The target is a DUF1311 domain-containing protein from Betaproteobacteria.

Target sequence, possibly a single domain: MQACHDKADTQYDMNRCAGQDYELAERALNQVYRAVLARHAEDALLVQKLRAAQAAWLRWRAAELAALYPEHDKRFAYGSVYPMCQAAVQAGLMRERTAQLRRWLDGVKEGDVCSGSLPLKP

Starting minibinder: KVSQAIIQILYSPLDSIMQMIEDLQDKLDDDDDDNDEIEKAIDALVELYMIVNDILMEVEDEQ

The two are predicted to dock like this:
């Protein structure tokens, strides 16, 4: 991702680079979400609730973007940088969710009494 | 194995659904009597997104 931005000379190039980063973040999120469901597949109740949490997060992600960019005429209000900026914001949100979900794979340290059903680190 | 081209094609519906959700979410701030219908549409699209995502993950798992 950094290499694309290092070579970008125009706003068009920067918008394209942000789109590539968005796609990388999207695939990373999808991969970790799939891995979490597979790792915990024997616990049907947990899988159902993790799926519901992911759906709620997706709904939340759309609302968060709307709150950050509330004006209807995006180009007028935010300029030609808007496609780049909104894609970068969404990529960031997806990476944060990926990190939250990775806890279900990596586990947490023994002694974290507030971890609920999260697995322990081996 | 599923090729990267097929995986790209399957991501297109996912991105399209997300764009529709974003567009509808943007409309909710109009103090409109239609907000209940917009909310229902968003909820349906989120469920559709989750279904398509499940299918995409099954396709990727076959690699």
């Amino acid at each position: 991702m950094q290499a694309c931005h290092d070579k970008a000379d125009t706003q068009y190039d920067m918008n394209r680079c942000a789109g590539q980063d968005y796609e990388l973040a999207e695939r990373a999120l999808n991969q970790v979400y799939r891995a979490v469901l597979a790792r915990h597949a024997e616990d049907a109740l947990l899988v159902q609730k993790l799926r519901a949490a992911q759906a709620a997060w997706l709904r939340w992600r759309a609302a968060e973007l709307a709150a950050l960019y509330p004006e209807h005429d995006k180009r007028f209000a935010y300029g030609s940088v808007y496609p780049m900026c909104q894609a970068a914001v969404q990529a960031g949100l997806m990476r944060e969710r990926t990190a939250q979900l990775r806890r279900w794979l990596d586990g947490v340290k023994e002694g974290d009494v507030c971890s609920g059903s999260l697995p322990l680190k081996p | 194995k599923v090729s990267q081209a097929i995986i790209q094609i399957l991501y297109s519906p996912l991105d399209s659904i997300m764009q529709m959700i974003e567009d509808l979410q943007d409309k909710l701030d109009d103090d409109d009597d239609d907000n209940d219908e917009i909310e229902k549409a968003i909820d349906a699209l989120v469920e559709l997104y989750m279904i398509v995502n499940d299918i995409l993950m099954e396709v990727e798992d076959e690699q």

Every structure and binding outcome described here is a computational prediction, and none has been measured.

## Mutant 1: Q25L and L56Y

With Q25L and L56Y included, the binder is predicted to fall far below the starting design. On its first helix, Q25 hydrogen-bonds to target R59 and rests against A62 and A63. Leucine cannot make that bond, and tyrosine adds bulk on the second helix, where L56 only grazes target N30. No reliable bound structure emerges, and either mutation could be responsible.

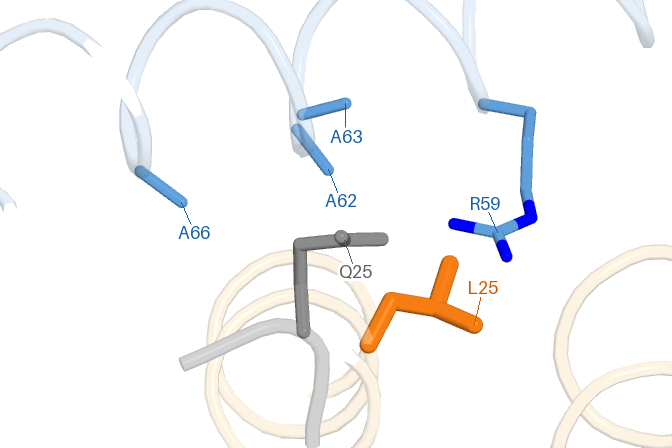
Q25L overlaid on the earlier pose near target R59, A62 and A63, with the old side chain gray, the new one orange and target residues blue. Dashes in these pictures mark polar contacts in a single prediction; the text goes by what most predictions agree on, which may be fewer bonds.

## Mutant 2: I21F and Y49G

Following I21F and Y49G, the binder is expected to bind much more weakly than the incumbent, still the starting design. Binder I21 just brushes target L58 and A62, while Y49 lies against L58. Glycine removes that ring and tends to destabilize helices, and phenylalanine may crowd position 21. The prediction settles on no clear arrangement.

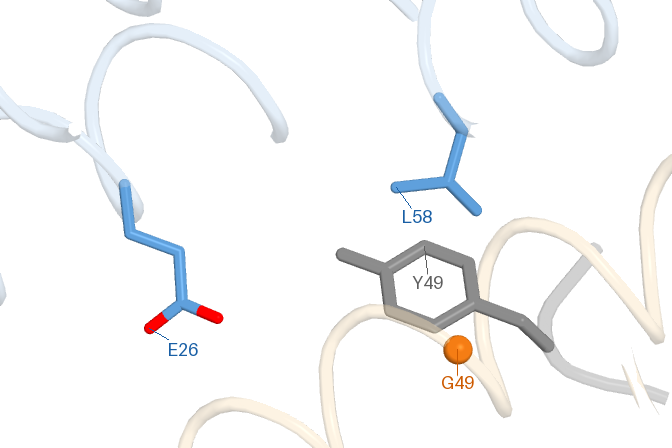
Y49G beside target E26 and L58.

## Mutant 3: L14F and M50K

After L14F and M50K, the modelled complex shows severely impaired binding. Binder L14 hardly reaches target E26, but M50 nestles against R51, Q54 and A55. Lysine would bring a positive charge into that site, next to an arginine. This is a plausible cause, although the placement is uncertain and L14F may contribute.

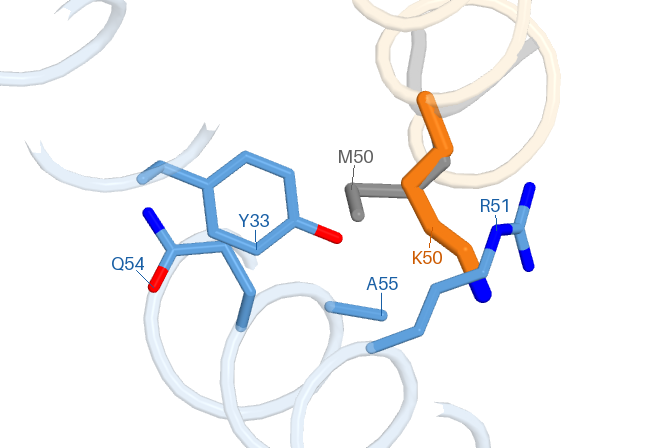
M50K overlaid on the earlier pose among target Y33, R51, Q54 and A55.

## Mutant 4: E22D and M50L

With E22D and M50L, the binder is predicted to outbind the incumbent. Binder D22 gives up the glutamate's contact with target L65 and hydrogen bond to Q90 for a salt bridge with R61. L50 keeps methionine's partners and adds target Y33 and L58, suggesting that a branched hydrophobe fills the site better.

Binder V46 also gains target L58, and Y49 engages E26 and N30, while the Q8 bond to target R27 and the M18 contact with target A62 disappear. Both mutations carry forward into the new incumbent.

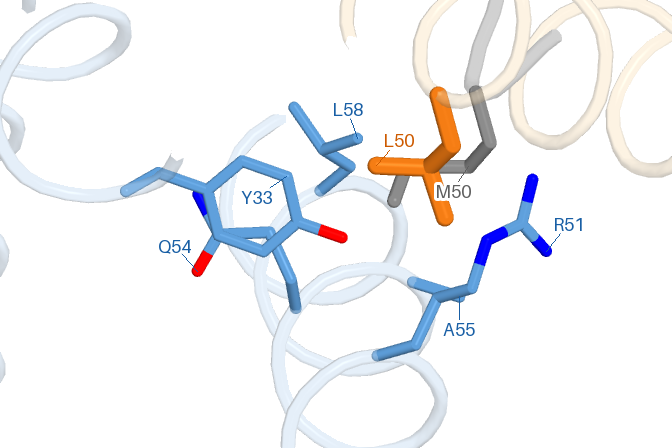
M50L among target Y33, R51, Q54, A55 and L58.

## Mutant 5: Y49L and L56G

Following Y49L and L56G, predicted binding is far weaker. Binder Y49 hydrogen-bonds to target E26 and N30 and lies against N30 and L58, a combination of polar and nonpolar contacts that leucine cannot reproduce. Glycine removes the side chain that L56 now rests on target R34. Both losses may matter, and no dependable complex is found.

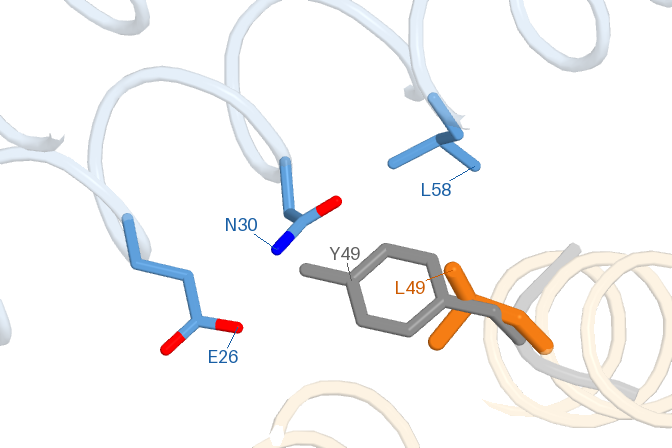
Y49L overlaid on the earlier pose near target E26, N30 and L58.

## Mutant 6: Q25N and L56R

After Q25N and L56R, the complex shows a large drop in computed binding. Asparagine keeps the amide of binder Q25 but may be too short to serve target R59, A62 and A63. Arginine at 56 puts a positive charge where leucine meets target R34. Without a trustworthy structure, both explanations remain inferences.

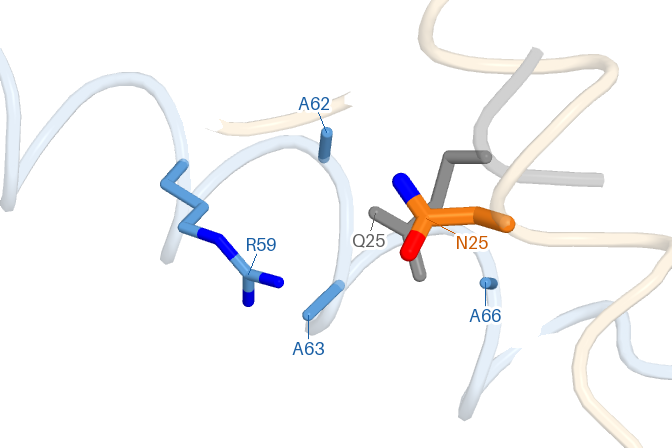
Q25N near target R59, A62, A63 and A66.

## Mutant 7: D15E and M18L

With D15E and M18L, the binder is expected to underperform the incumbent badly. Binder D15 already sits near the like charges of target E23 and E26, and glutamate could reach closer still. M18 lies against target L58 and R61, where branched leucine may fit less easily. The binder finds no convincing position.

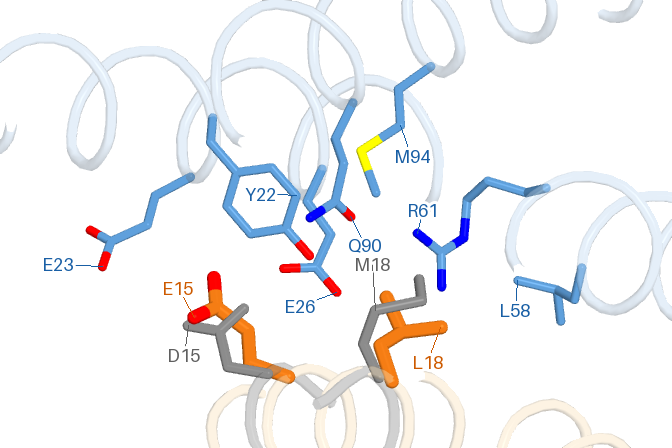
M18L and D15E overlaid on the earlier pose near target E23, E26, L58 and R61.

## Mutant 8: M18F and D22E

Following M18F and D22E, the binder is predicted to bind about as strongly as before. Binder F18 keeps target L58 and R61 and adds A62, while E22 trades the R61 salt bridge for its original hydrogen bond to target Q90. Binder L14 picks up target N30, and D15 no longer sits close to target E23.

This hints that M50L drove the earlier gain, though F18 could be offsetting a loss at position 22. The incumbent stays.

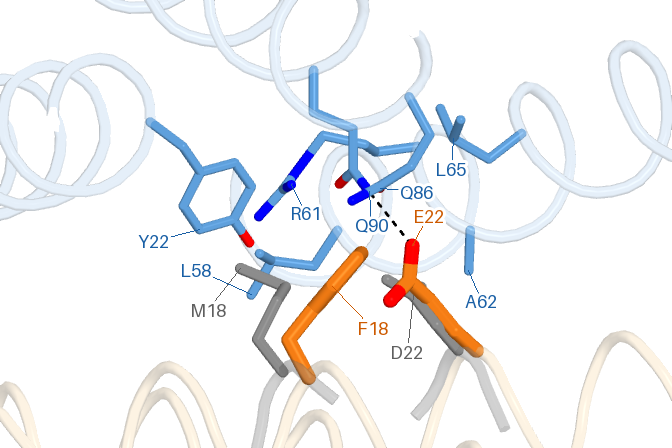
M18F and D22E near target L58, R61, A62 and Q90.

## Mutant 9: D29E and E60D

After D29E and E60D, the modelled complex shows greatly impaired binding. Binder D29 lies in a loop without a lasting target contact, whereas E60 forms a salt bridge with target R34. Aspartate may lack the reach for that bridge. Still, the binding mode is unresolved, and the contacts do not readily explain so large a loss.

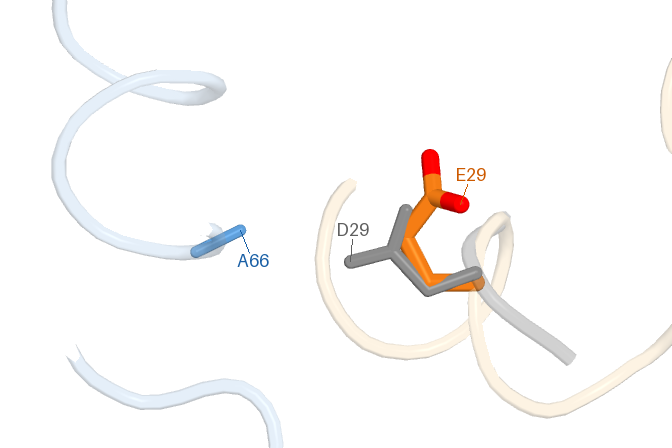
D29E overlaid on the earlier pose near target A66.

## Mutant 10: Y49W and L56F

With Y49W and L56F, the binder is predicted to underperform the incumbent. Binder W49 lies against target Y33, Q54 and L58 but loses tyrosine's hydrogen bonds to E26 and N30. F56 still meets target R34.

Binder L50 loses target Y33, and E47 loses its bridge to target R51, although D15 is relieved of its proximity to target E23. The larger ring at 49 may encroach on L50 while giving up useful polar contacts.

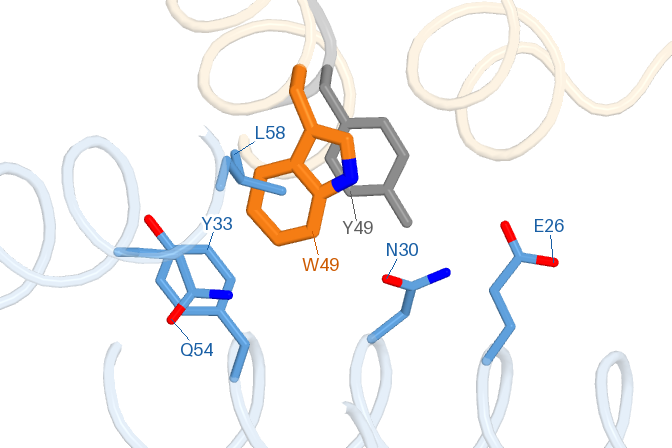
Y49W among target E26, N30, Y33, Q54 and L58.

## Mutant 11: Y11N and E39R

Following Y11N and E39R, the binder is expected to bind far more weakly. Asparagine removes the ring that binder Y11 lays against target R27. E39R reverses the charge of a salt bridge partner of target R59, probably turning attraction into repulsion. No credible bound arrangement results.

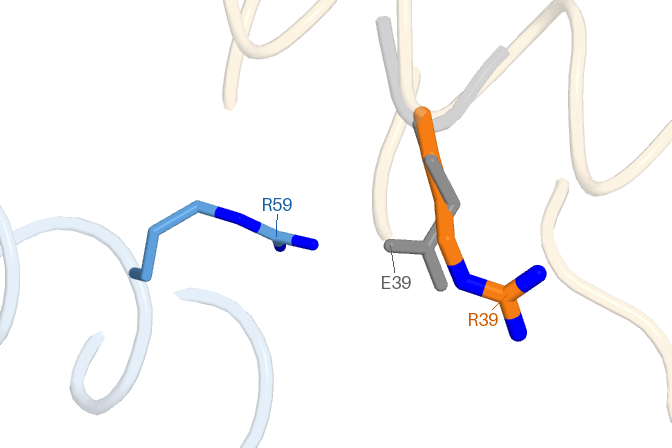
E39R overlaid on the earlier pose beside target R59.

## Mutant 12: Y11E and Q25F

After Y11E and Q25F, predicted binding of the complex is severely impaired, and the binder sits differently on the target. Binder E11 holds no persistent contact, so even an opposite charge does not retain target R27. F25 touches target R61 and A62, abandoning the R59 hydrogen bond and A63. Either lost anchor might explain the shift.

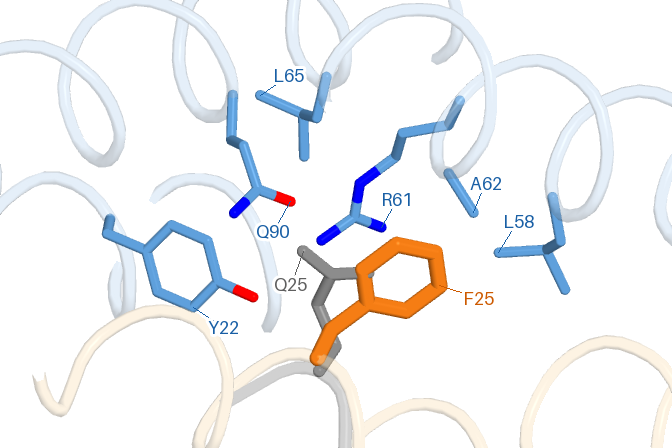
Q25F near target R61, A62 and L65, with the old binder overlaid on the new pose.

## Mutant 13: E47K and L56K

With E47K and L56K, the binder is predicted to trail the incumbent. Binder K47 loses the salt bridge to target R51 and finds no regular partner, while K56 only skims target R34. Both lysines probably suit this arginine-rich face poorly.

Along the same helix, L50, N53 and M57 lose contact with target R51, Y33 and L37, respectively. A new hydrogen bond from binder D26 to target H72 does not appear to compensate.

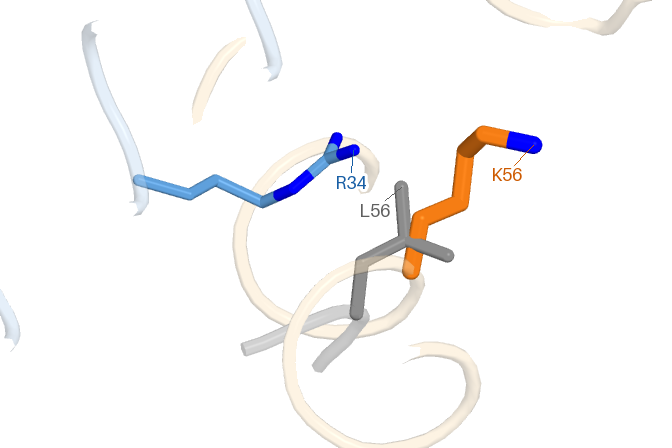
L56K beside target R34.

## Mutant 14: D26E and D29E

Following D26E and D29E, computed binding is much weaker, with no well-defined complex. Binder D26 forms a salt bridge with target K74, and D29 has no consistent partner. Both mutations preserve charge, so the contacts offer little explanation. D29E also appears in mutant 9, which raises the possibility that the loop depends on aspartate for its shape.

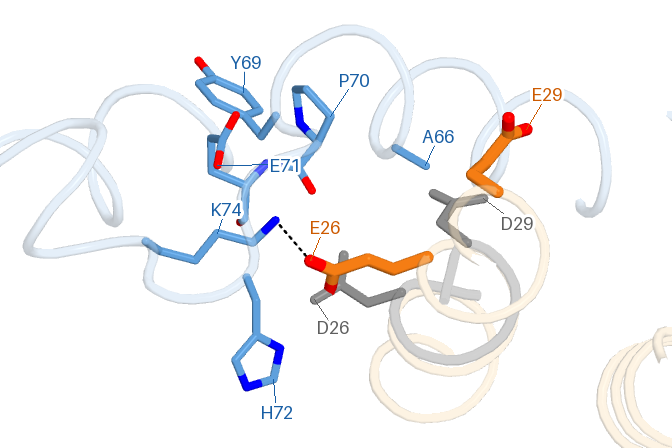
D26E and D29E near target Y69, P70, H72 and K74.

## Mutant 15: M18Y and D54N

After M18Y and D54N, the modelled complex shows a steep loss of binding and no reliable geometry. Binder M18 contacts target L58 and R61, and D54 pairs with target R51. Phenylalanine is tolerated at 18 in mutant 8, so suspicion falls on the charge lost at 54 or on tyrosine's added hydroxyl.

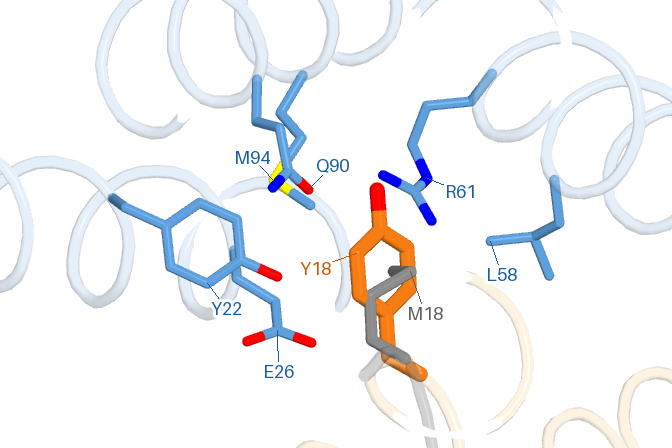
M18Y overlaid on the earlier pose near target Y22, L58, R61 and M94.

## Mutant 16: K1S and D15S

With K1S and D15S, the binder is expected to outbind the incumbent. Neither lysine nor serine at its N-terminus keeps hold of the target. At binder position 15, serine removes the negative charge near target E23 and E26 and hydrogen-bonds to E26. Turning repulsion into attraction is the likelier source of the gain, though D15S is not tested alone. Both mutations join the incumbent.

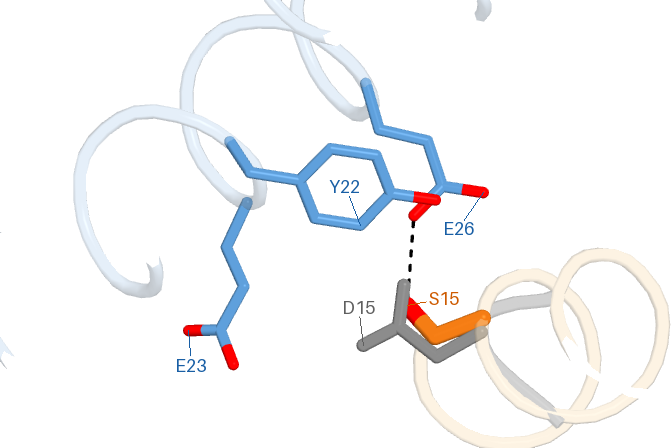
D15S near target Y22, E23 and E26.

## Mutant 17: E39D and V46I

Following E39D and V46I, predicted binding is about as strong as before. Binder E39 by now only brushes target R59, and D39 forms a salt bridge with it. I46 meets the same target residues as valine: A55, L58 and R59. The site appears to accept an extra carbon, but the pair brings no net benefit and is not kept.

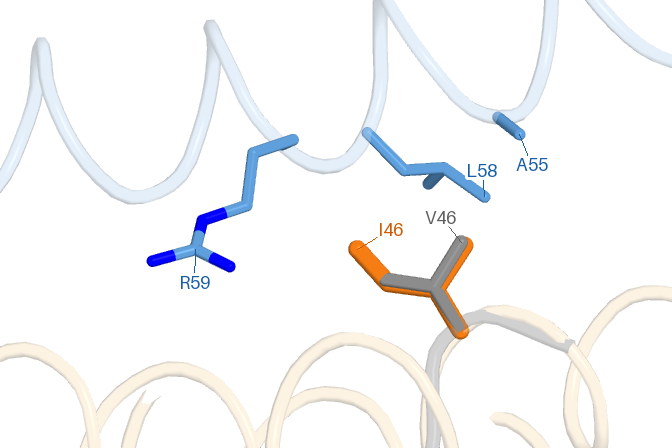
V46I beside target A55, L58 and R59.

## Mutant 18: D26R and E60M

After D26R and E60M, the complex shows impaired binding in the prediction. Binder R26 replaces the salt bridge to target K74 with a meeting of like charges. M60 scarcely reaches target R34, which glutamate both leans on and pairs with. Each mutation removes an acid from a basic partner, so both probably contribute.

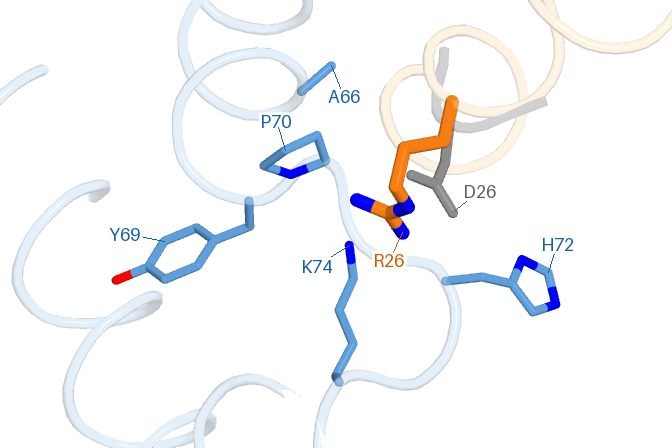
D26R near target P70, H72 and K74.

## Mutant 19: M18R and M57L

With M18R and M57L, the binder is predicted to track the incumbent closely. Binder M18 contacts target L58, R61 and M94. Arginine retains only R61, now with like charges close together, but it lies against and hydrogen-bonds to target Y22 and forms a salt bridge with E26.

Binder S15 loses its own bond to target E26, while L57 preserves methionine's contacts with target R34, L37 and A38. Gains and losses seem to cancel, and the incumbent stays.

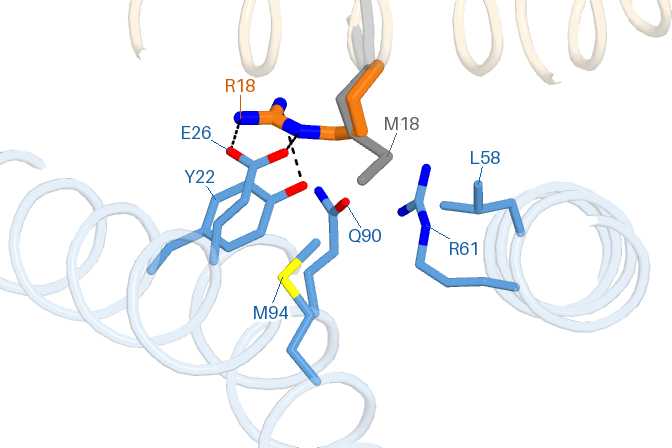
M18R among target Y22, E26, L58, R61 and M94.

## The resulting design

The best design is mutant 16, carrying K1S, D15S, E22D and M50L. It is predicted to bind far better than the starting design, with a confidently modelled interface.

Its sequence: SVSQAIIQILYSPLSSIMQMIDDLQDKLDDDDDDNDEIEKAIDALVELYLIVNDILMEVEDEQ

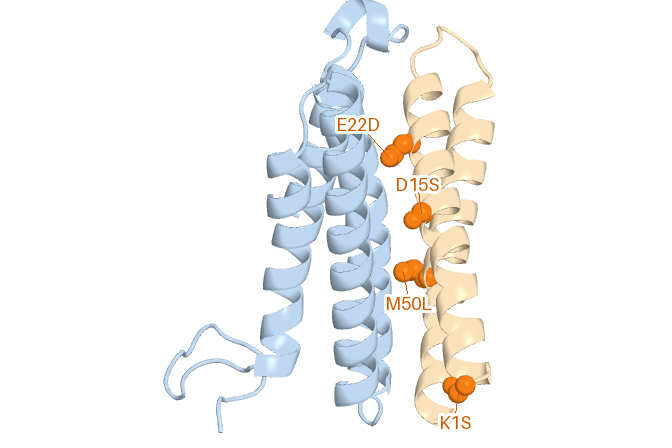
The whole final complex, with the target pale blue, the binder pale orange and side chains that differ from the start shown as orange spheres.

## What this target wants

Because all mutations come in pairs, preferences at single positions are inferences. The predictions favor a hydrophobic center on the binder's second helix, facing target Y33, A55 and L58: leucine at 50, valine or isoleucine at 46, and tyrosine at 49, which also hydrogen-bonds to target E26 and N30. Further along, binder N53 bonds to target N30 and R34, leucine at 56 rests on R34, and methionine or leucine at 57 covers R34, L37 and A38.

Around that center, they favor acids opposite the target's basic residues: binder D43 for R59, E47 and D54 for R51, E60 for R34 and D26 for K74. Either acid appears acceptable at binder positions 22 and 39. Near target E23 and E26 the preference changes, and a small, neutral hydrogen-bonding residue at binder position 15 is favored over an acid.

On the first helix, the predictions support keeping Y11 against target R27 and Q31, and Q25 against target A62 and A63. Binder position 18 accommodates methionine, phenylalanine or arginine, although mutants with leucine or tyrosine there fare poorly.

The predictions argue against positive charges at binder positions 26, 39, 47, 50 and 56, and against replacing Y11, Q25, Y49 or L56. Even swaps between aspartate and glutamate deserve caution at 26, 29 and 60, where every such mutant has much weaker predicted binding.